# Fitting a minibinder to a TetR/AcrR family regulator

A tryptophan lies among the leucines and phenylalanines of a largely helical site on the target, a TetR/AcrR family transcriptional regulator from Aneurinibacillus aneurinilyticus. A 63-residue minibinder meets this site with two helices joined by a loop.

Target sequence: MRRQRIYQIRNTAAEIYLEKGMNMEMGDIARKAGLGRGTVYHYYNNKISLIEDLLIEAFEEAQKITMETLNTNESPLIRLEQYAKCQLGSWIKQPFVFILFKNLFQSKPIPIQNYDELLNNFQTHLYSPVT

Starting binder: MTENEKEDIQLQQIVARTVAEVKKKSGEMGKSLKLQKALRDITEFLLQPAVAALKKQRDAAQQ

Structure prediction before any mutation:
Amino acid sequence: MRRQRIYQIRNTAAEIYLEKGMNMEMGDIARKAGLGRGTVYHYYNNKISLIEDLLIEAFEEAQKITMETLNTNESPLIRLEQYAKCQLGSWIKQPFVFILFKNLFQSKPIPIQNYDELLNNFQTHLYSPVT
Amino acid sequence: MTENEKEDIQLQQIVARTVAEVKKKSGEMGKSLKLQKALRDITEFLLQPAVAALKKQRDAAQQ
């Protein structure tokens, strides 16, 4: 129930964010998801906390995939192929996450509380090798 | 052509195949055209730095 509702809210937000960017509002998410505003606010205090939570989860998942595929002892071809395969699976399941990644890497500011820390952690750890 | 040059071409071929697969799968799942484009763009955006890191590690190990 909780994971299914979070998925519903996140996927709805991804579509609205693609169209409106930071002009998206929690009411837009509720209406498009077919939920009451109180239901959306039960999971996320505001749109910034929603974006921050999704970025943190995205960074953790991307780091996990990197460690499991890209940072192994296989040849570079095998490592990249496995990395791409696993990332593709993750991207298809949660496309909102990767719209946010695109915006981060194109230097479009997102006014989240820990933006610089999150970006720095992502850049430092996503491609750090395990040797 | 060197072995490193052959590998670099193959790494880029993996990126190209992944971008094509994202386009195909997101279209089959009925994702909007904007979302399909975003997925393709982020695929390239994530994979090119991974290629660069793999090449850097390889080149450093050969020194």
């Amino acid at each position: 129930m909780r994971r299914q509702r979070i998925y519903q809210i996140r996927n709805t937000a991804a579509e609205i964010y693609l169209e409106k960017g930071m002009n998206m509002e929690m009411g837009d998410i509720a209406r498009k998801a077919g939920l009451g505003r109180g239901t959306v606010y039960h999971y996320y205090n505001n749109k910034i906390s929603l974006i921050e939570d999704l970025l943190i989860e995205a960074f953790e998942e991307a780091q996990k995939i990197t460690m499991e595929t890209l940072n192994t002892n296989e040849s570079p071809l095998i490592r990249l192929e496995q990395y791409a395969k696993c990332q593709l699976g993750s991207w298809i399941k949660q496309p909102f996450v990767f719209i946010l990644f695109k915006n981060l890497f194109q230097s479009k500011p997102i006014p989240i509380q820990n933006y610089d820390e999150l970006l720095n952690n992502f850049q430092t750890h996503l491609y750090s090798p395990v040797t | 052509m060197t072995e490193n040059e052959k590998e670099d071409i193959q790494l880029q071929q993996i990126v190209a195949r992944t971008v094509a697969e994202v386009k195909k799968k997101s279209g089959e799942m009925g994702k909007s055209l904007k979302l399909q484009k975003a997925l393709r763009d982020i695929t390239e955006f994530l994979l090119q730095p991974a290629v660069a890191a793999l090449k850097k590690q390889r080149d450093a190990a050969q020194q």

All structures and outcomes here come from comparing computed predictions, and none is measured. Each variant is built on the reference, the best design so far. Below, residues numbered up to 63 are the binder's, and those from 70 upward, including that tryptophan, W91, are the target's.

## Variant 1

Q: The binder's loop residue K31 grazes target P95, while I42 in the second helix rests on F98, F101 and K102. Is binding worse or better with K to Y at position 31 and I to V at position 42?

A: Better, by prediction, and both swaps carry forward. Y31 lies against P95 and hydrogen-bonds to the backbone of I92, while V42 trades F101 for I99. The tyrosine plausibly anchors the loop, though either swap could supply the gain.

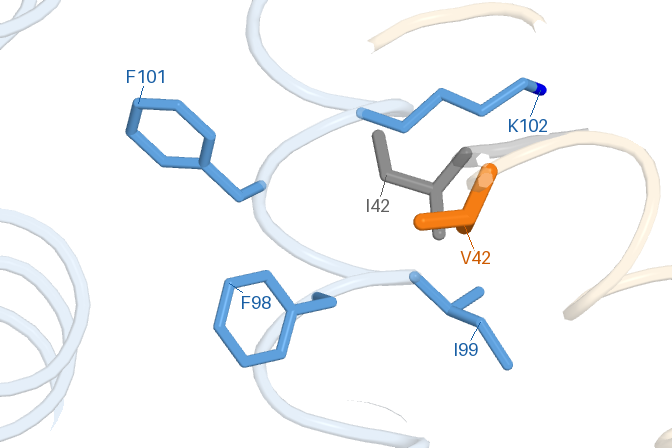
I to V at position 42 beside target F98, I99, F101 and K102, with the old side chain gray, the new one orange and target residues blue. In every panel, a dashed line is a polar contact in that particular model; a bond that most other predictions lack is treated as absent in the text.

## Variant 2

Q: L11 in the first helix touches target P76, L77 and L80, and V42 touches F98, I99 and K102. Is it correct that L to M at position 11 with V to M at position 42 outperforms the reference?

A: No, it is predicted to underperform. M11 keeps only L80, and M42 exchanges I99 for F101. Flexible methionines may fit these patches less snugly than branched side chains.

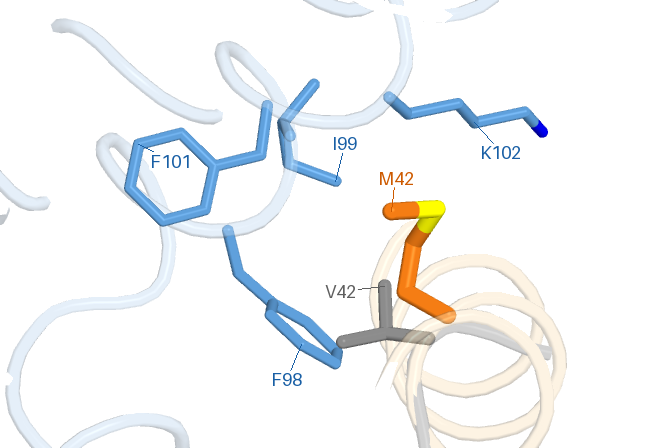
V to M at position 42, with target F98, I99, F101 and K102.

## Variant 3

Q: Binder E7 meets target P76 and L77, V42 meets F98, I99 and K102, and P49 meets Y127. Do E to K at position 7, V to M at position 42 and P to M at position 49 make association less stable?

A: Yes, the modelled association is far less stable. K7 only brushes L77 and M42 touches just F98 and F101, although M49 adds F105. Poorer packing on both helices may outweigh that addition.

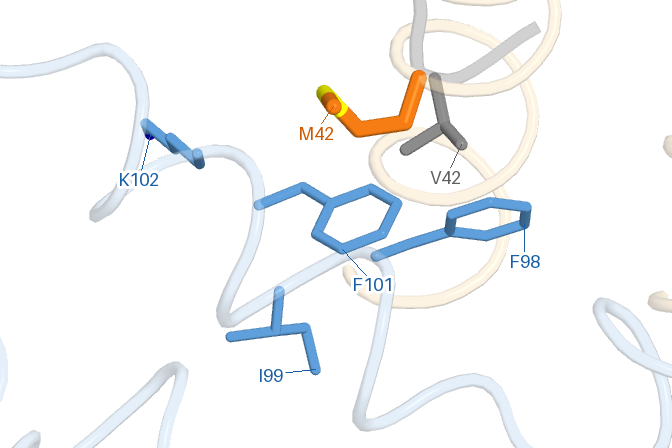
V to M at position 42 near target F98, I99, F101 and K102.

## Variant 4

Q: Binder Q10 contacts target L77, L11 contacts P76, L77 and L80, and L35 contacts P95 and F96. Hypothetically, would Q to K at position 10, L to M at position 11 and L to E at position 35 make binding worse or better?

A: Worse, as computed. K10 keeps L77, but M11 holds only L80, E35 leaves its nonpolar partners, and Y31 loses its hydrogen bond. A charge probably suits the P95 and F96 patch poorly.

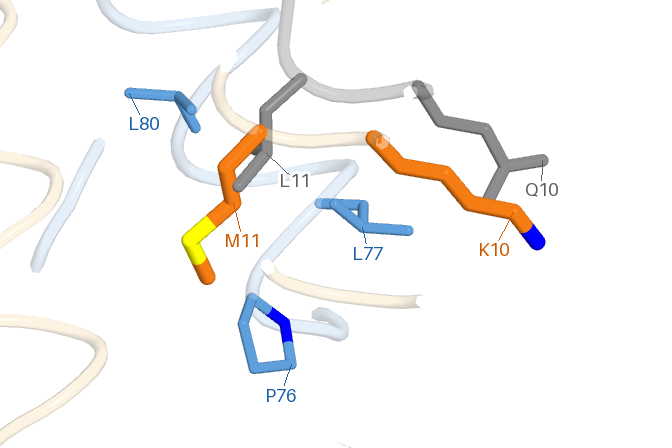
L to M at position 11 and Q to K at position 10, with target P76, L77 and L80.

## Variant 5

Q: Binder L11 and I14 together cover target P76, L77, L80 and E81, and P49 touches Y127. Would L to F at position 11, I to S at position 14 and P to I at position 49 be preferred over the reference?

A: No, the reference is predicted to bind better. F11 and I49 keep the old partners, but S14 scarcely reaches L77, L80 and E81. Small, polar serine likely leaves the target's leucines underpacked.

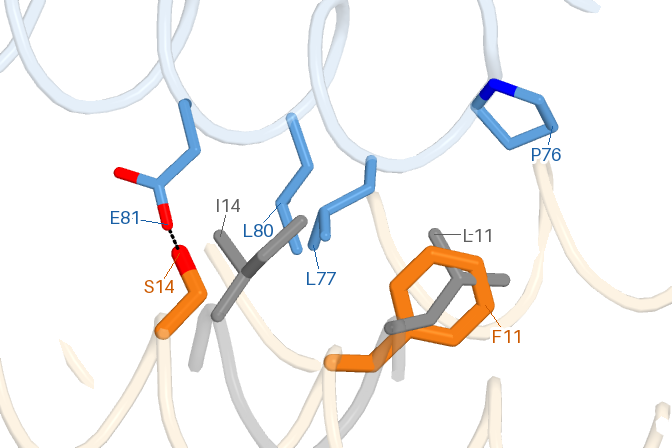
L to F at position 11 and I to S at position 14, with target P76, L77, L80 and E81.

## Variant 6

Q: Binder V15 skims target L80, and A38 sits against I99. After V to I at position 15 and A to F at position 38, how well does the binder bind?

A: Less well, the prediction suggests. I15 stays peripheral. F38 reaches F98, F101, K102 and F105, but L35 loses P95 and F96, so the ring may gain its contacts at a neighbour's expense.

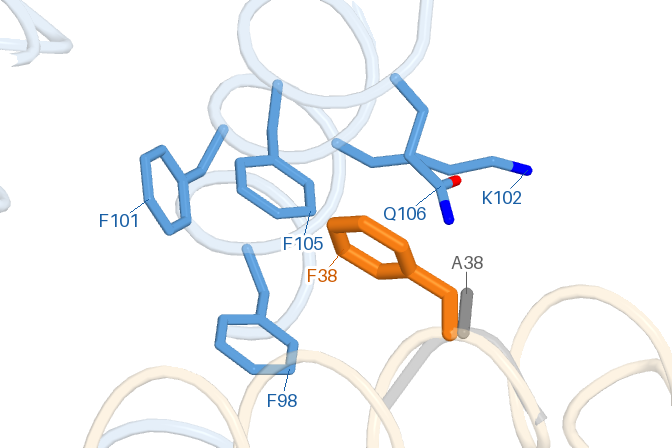
A to F at position 38 near target F98, F101, K102 and F105, with the old binder overlaid on the new pose.

## Variant 7

Q: Binder L11 touches target P76, L77 and L80, S26 grazes I92, and V42 touches F98, I99 and K102. Is binding worse or better with L to M at position 11, S to A at position 26 and V to I at position 42?

A: Worse, in the model. A26 changes little, M11 again retains only L80, and I42 lacks the I99 contact. Even conservative swaps appear able to loosen the fit.

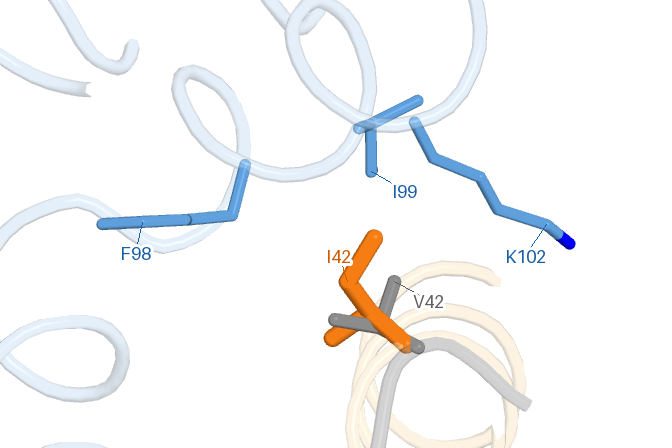
V to I at position 42, with target F98, I99 and K102.

## Variant 8

Q: Binder E7 lies on target P76 and L77, while Y31 engages I92 and P95. Is it correct that E to Y at position 7 with Y to E at position 31 outperforms the reference?

A: No, its predicted binding is far weaker. Y7 keeps only P76, and E31 makes no lasting contact. Losing the loop's ring and hydrogen bond is a likely cost, though position 7 may contribute.

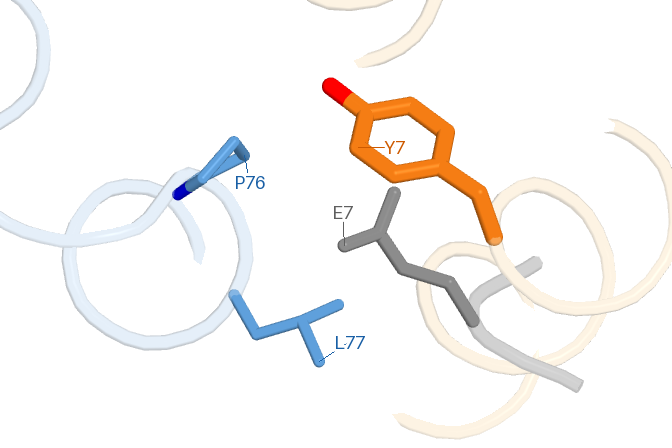
E to Y at position 7, with target P76 and L77.

## Variant 9

Q: Binder V22 rests on target L88, and R58 has no consistent target partner. Do V to H at position 22 and R to M at position 58 make association less stable?

A: Yes, much less stable by prediction. H22 keeps L88 and hydrogen-bonds to the G89 backbone, and M58 reaches P76. However, E7 loses P76 and L77, and L11 loses P76, suggesting that the start of the first helix is unseated.

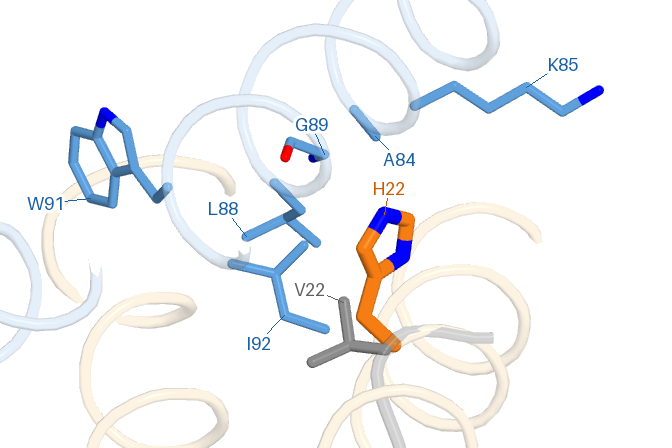
V to H at position 22, with target L88, G89, W91 and I92.

## Variant 10

Q: Binder P49 touches target Y127, and Q57 hydrogen-bonds to R79. Hypothetically, would P to I at position 49 and Q to Y at position 57 make binding worse or better?

A: Worse, as modelled. I49 adds F105, while Y57 leaves R79 to lie along Y127, S128 and P129, forming backbone hydrogen bonds. The R79 bond may matter, but the contacts do not clearly explain the decline.

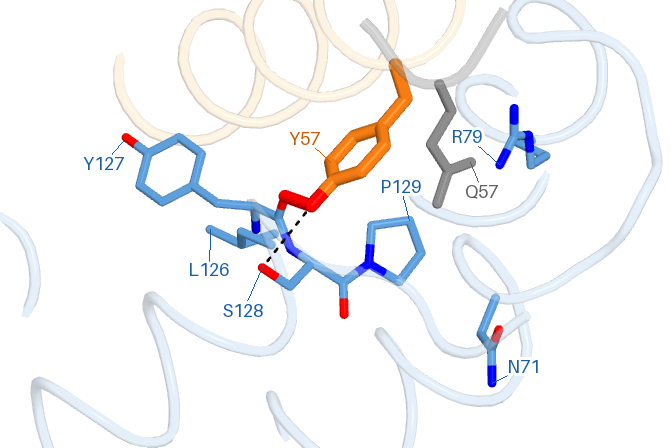
Q to Y at position 57, with target R79, Y127, S128 and P129.

## Variant 11

Q: Binder E7 meets target P76 and L77, Q10 meets L77, and V22 meets L88. Would E to W at position 7, Q to W at position 10 and V to W at position 22 be preferred over the reference?

A: No, the reference is expected to bind far better. W7 touches P76 and L80, W10 keeps L77, and W22 adds I92. Yet L11 loses P76, L77 and L80, possibly crowded out by the nearby rings.

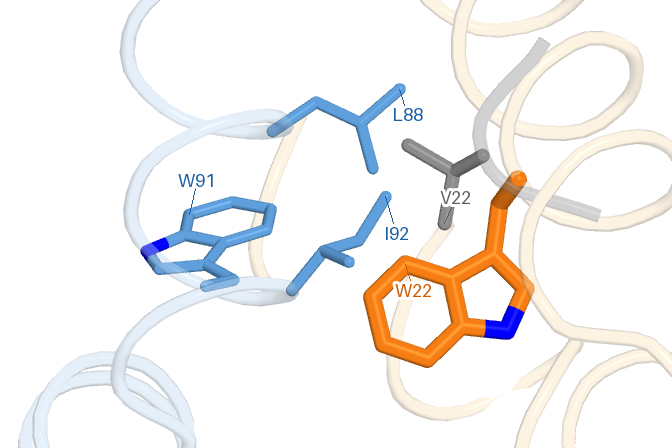
V to W at position 22, with target L88, W91 and I92.

## Variant 12

Q: Binder A38 touches target I99, L46 rests on W91 and makes a backbone hydrogen bond to Y127, and A53 grazes Y127. After A to G at position 38, L to E at position 46 and A to Y at position 53, how well does the binder bind?

A: Better than before, by prediction, and all three swaps enter the reference. Y53 lies against L70 and Y127 and hydrogen-bonds to N71. G38 hardly reaches I99, and E46 keeps W91 without the Y127 bond. Tyrosine filling unused space is a plausible reason, but no variant isolates it.

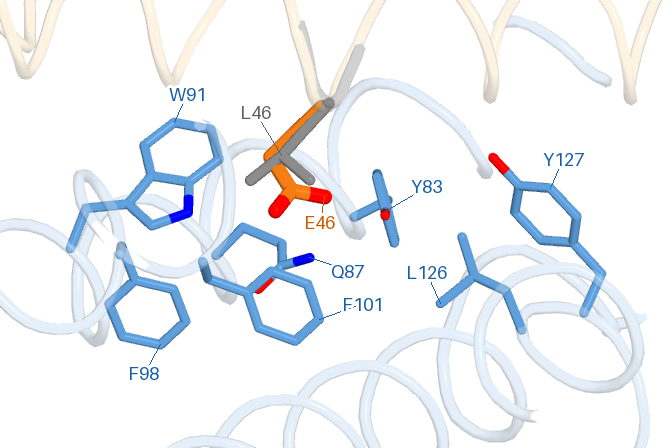
L to E at position 46, with target Y83, Q87, W91 and Y127.

## Variant 13

Q: Binder I14 covers target L77, L80 and E81, Y31 engages I92 and P95, and L39 touches W91 and P95. Is binding worse or better with I to T at position 14, Y to F at position 31 and L to N at position 39?

A: Far worse, as computed. T14 loses L77, N39 has no stable contact, and F31 touches I92 and P95 but lacks the hydrogen-bonding hydroxyl. L35 also leaves P95 and F96, so the region around the loop probably loosens.

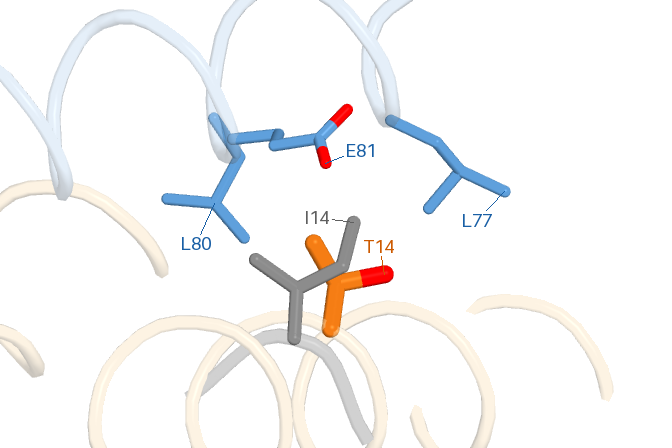
I to T at position 14, with target L77, L80 and E81.

## Variant 14

Q: Binder L11 now touches target L77 and L80, and L54 nestles among L70, P76, R79 and L80. Is it correct that L to H at position 11 with L to Q at position 54 outperforms the reference?

A: No, it underperforms in the model. H11 retains only L77, and Q54 only P76, with a hydrogen bond to its backbone. That bond seems a poor exchange for leucine's broad nonpolar packing.

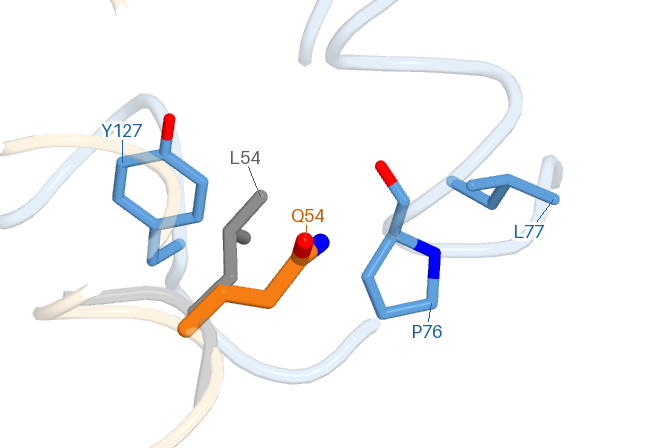
L to Q at position 54 near target P76, L77 and Y127, with the old binder overlaid on the new pose.

## Variant 15

Q: Binder S26 skims target I92, L47 contacts Y83, A84 and W91, and A50 contacts L70 and Y83. Do S to N at position 26, L to Y at position 47 and A to K at position 50 make association less stable?

A: Yes, predicted stability falls. N26 reaches W91, Y47 trades W91 for L80, and K50 keeps alanine's partners. V22 and K25 lose L88 and M29 loses I92, so the added bulk may disturb the end of the first helix.

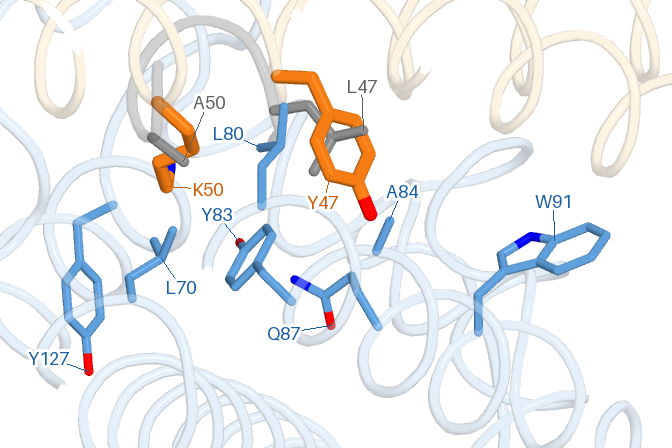
L to Y at position 47 and A to K at position 50, with target L70, L80, Y83, A84 and W91.

## Variant 16

Q: Binder F45 lies against target K102 and F105, and P49 now only brushes Y127. Hypothetically, would F to E at position 45 and P to E at position 49 make binding worse or better?

A: Much worse, by prediction. The binder shifts on the target, with E49 touching F105 and E45 finding no regular partner. Glutamate probably cannot replace the aromatic ring's packing, even near a lysine.

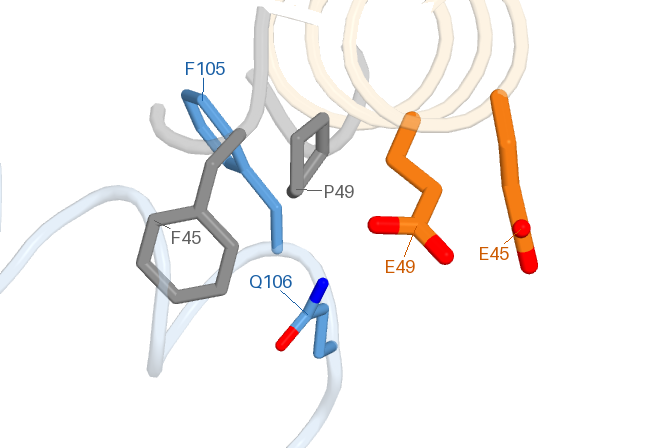
F to E at position 45 and P to E at position 49 near target F105 and Q106, with the old binder overlaid on the new pose.

## Variant 17

Q: Binder Y31 engages target I92 and P95, and V51 rests on L80. Would Y to L at position 31 and V to A at position 51 be preferred over the reference?

A: No, the reference has better modelled binding. L31 holds no firm contact, A51 hardly reaches L80, and Y53 loses its bond to N71. Both replacements may be too short for their sites, and leucine offers no hydroxyl.

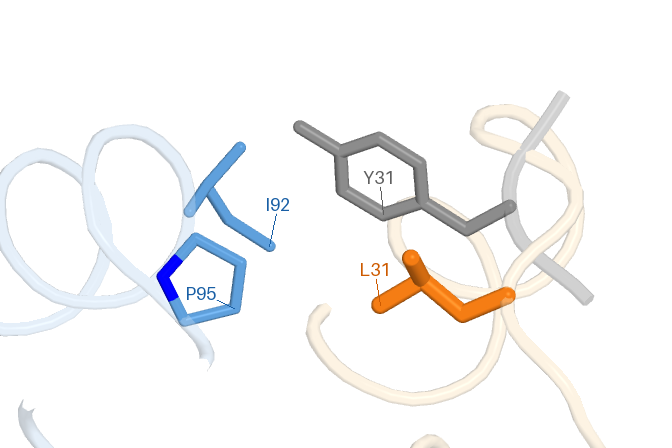
Y to L at position 31, with target I92 and P95.

## Variant 18

Q: Binder T18 touches target A84, D41 touches K102, and F45 touches K102 and F105. After T to W at position 18, D to Q at position 41 and F to E at position 45, how well does the binder bind?

A: Less well, according to the prediction. W18 spreads over E81, A84, K85 and L88 and hydrogen-bonds to E81. E45 hydrogen-bonds to Q106, E46 gains a salt bridge with K102, and Q41 disengages. Lost packing on K102 and F105 may outweigh the gains.

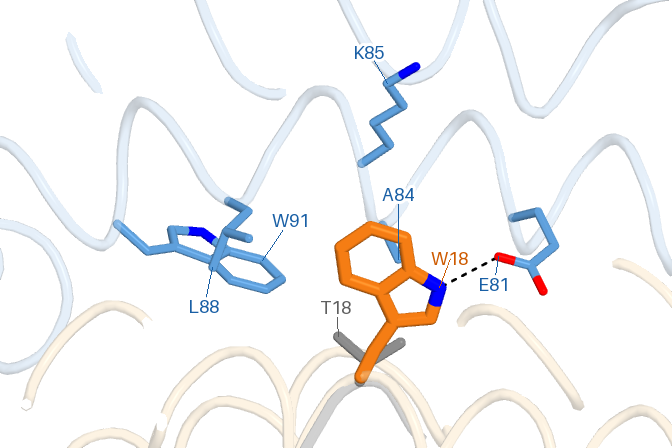
T to W at position 18, with target E81, A84, K85 and L88.

## What this target wants from a binder

Variant 12 is the best design overall, with predicted binding far better than the starting binder's. It carries Y31 and V42 from variant 1, plus G38, E46 and Y53.

Final binder: MTENEKEDIQLQQIVARTVAEVKKKSGEMGYSLKLQKGLRDVTEFELQPAVAYLKKQRDAAQQ

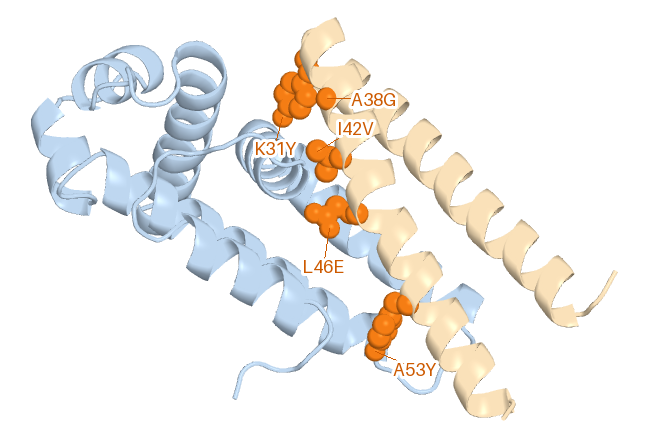
The final complex, with the target pale blue, the binder pale orange and side chains that differ from the start as orange spheres.

The predictions favor branched nonpolar side chains along both binder helices. L11, I14, V51 and L54 cover the target patch around L80, while V22, L39, V42 and L47 surround W91, and L35 covers P95 and F96. They also favor phenylalanine at position 45, against K102 and F105, and tyrosines at positions 31 and 53, where a ring can pack while its hydroxyl forms a hydrogen bond. Because the swaps come in groups, each individual preference remains an inference.

The predictions generally disfavor shrinking these side chains or making them polar, although valine at position 42 and glutamate at position 46 both belong to improved variants. They also disfavor methionine at positions 11 and 42, and extra bulk at positions 7, 22 and 38. A larger side chain often finds new contacts while its neighbours lose theirs, so the most promising additions appear to be those that leave the surrounding packing in place.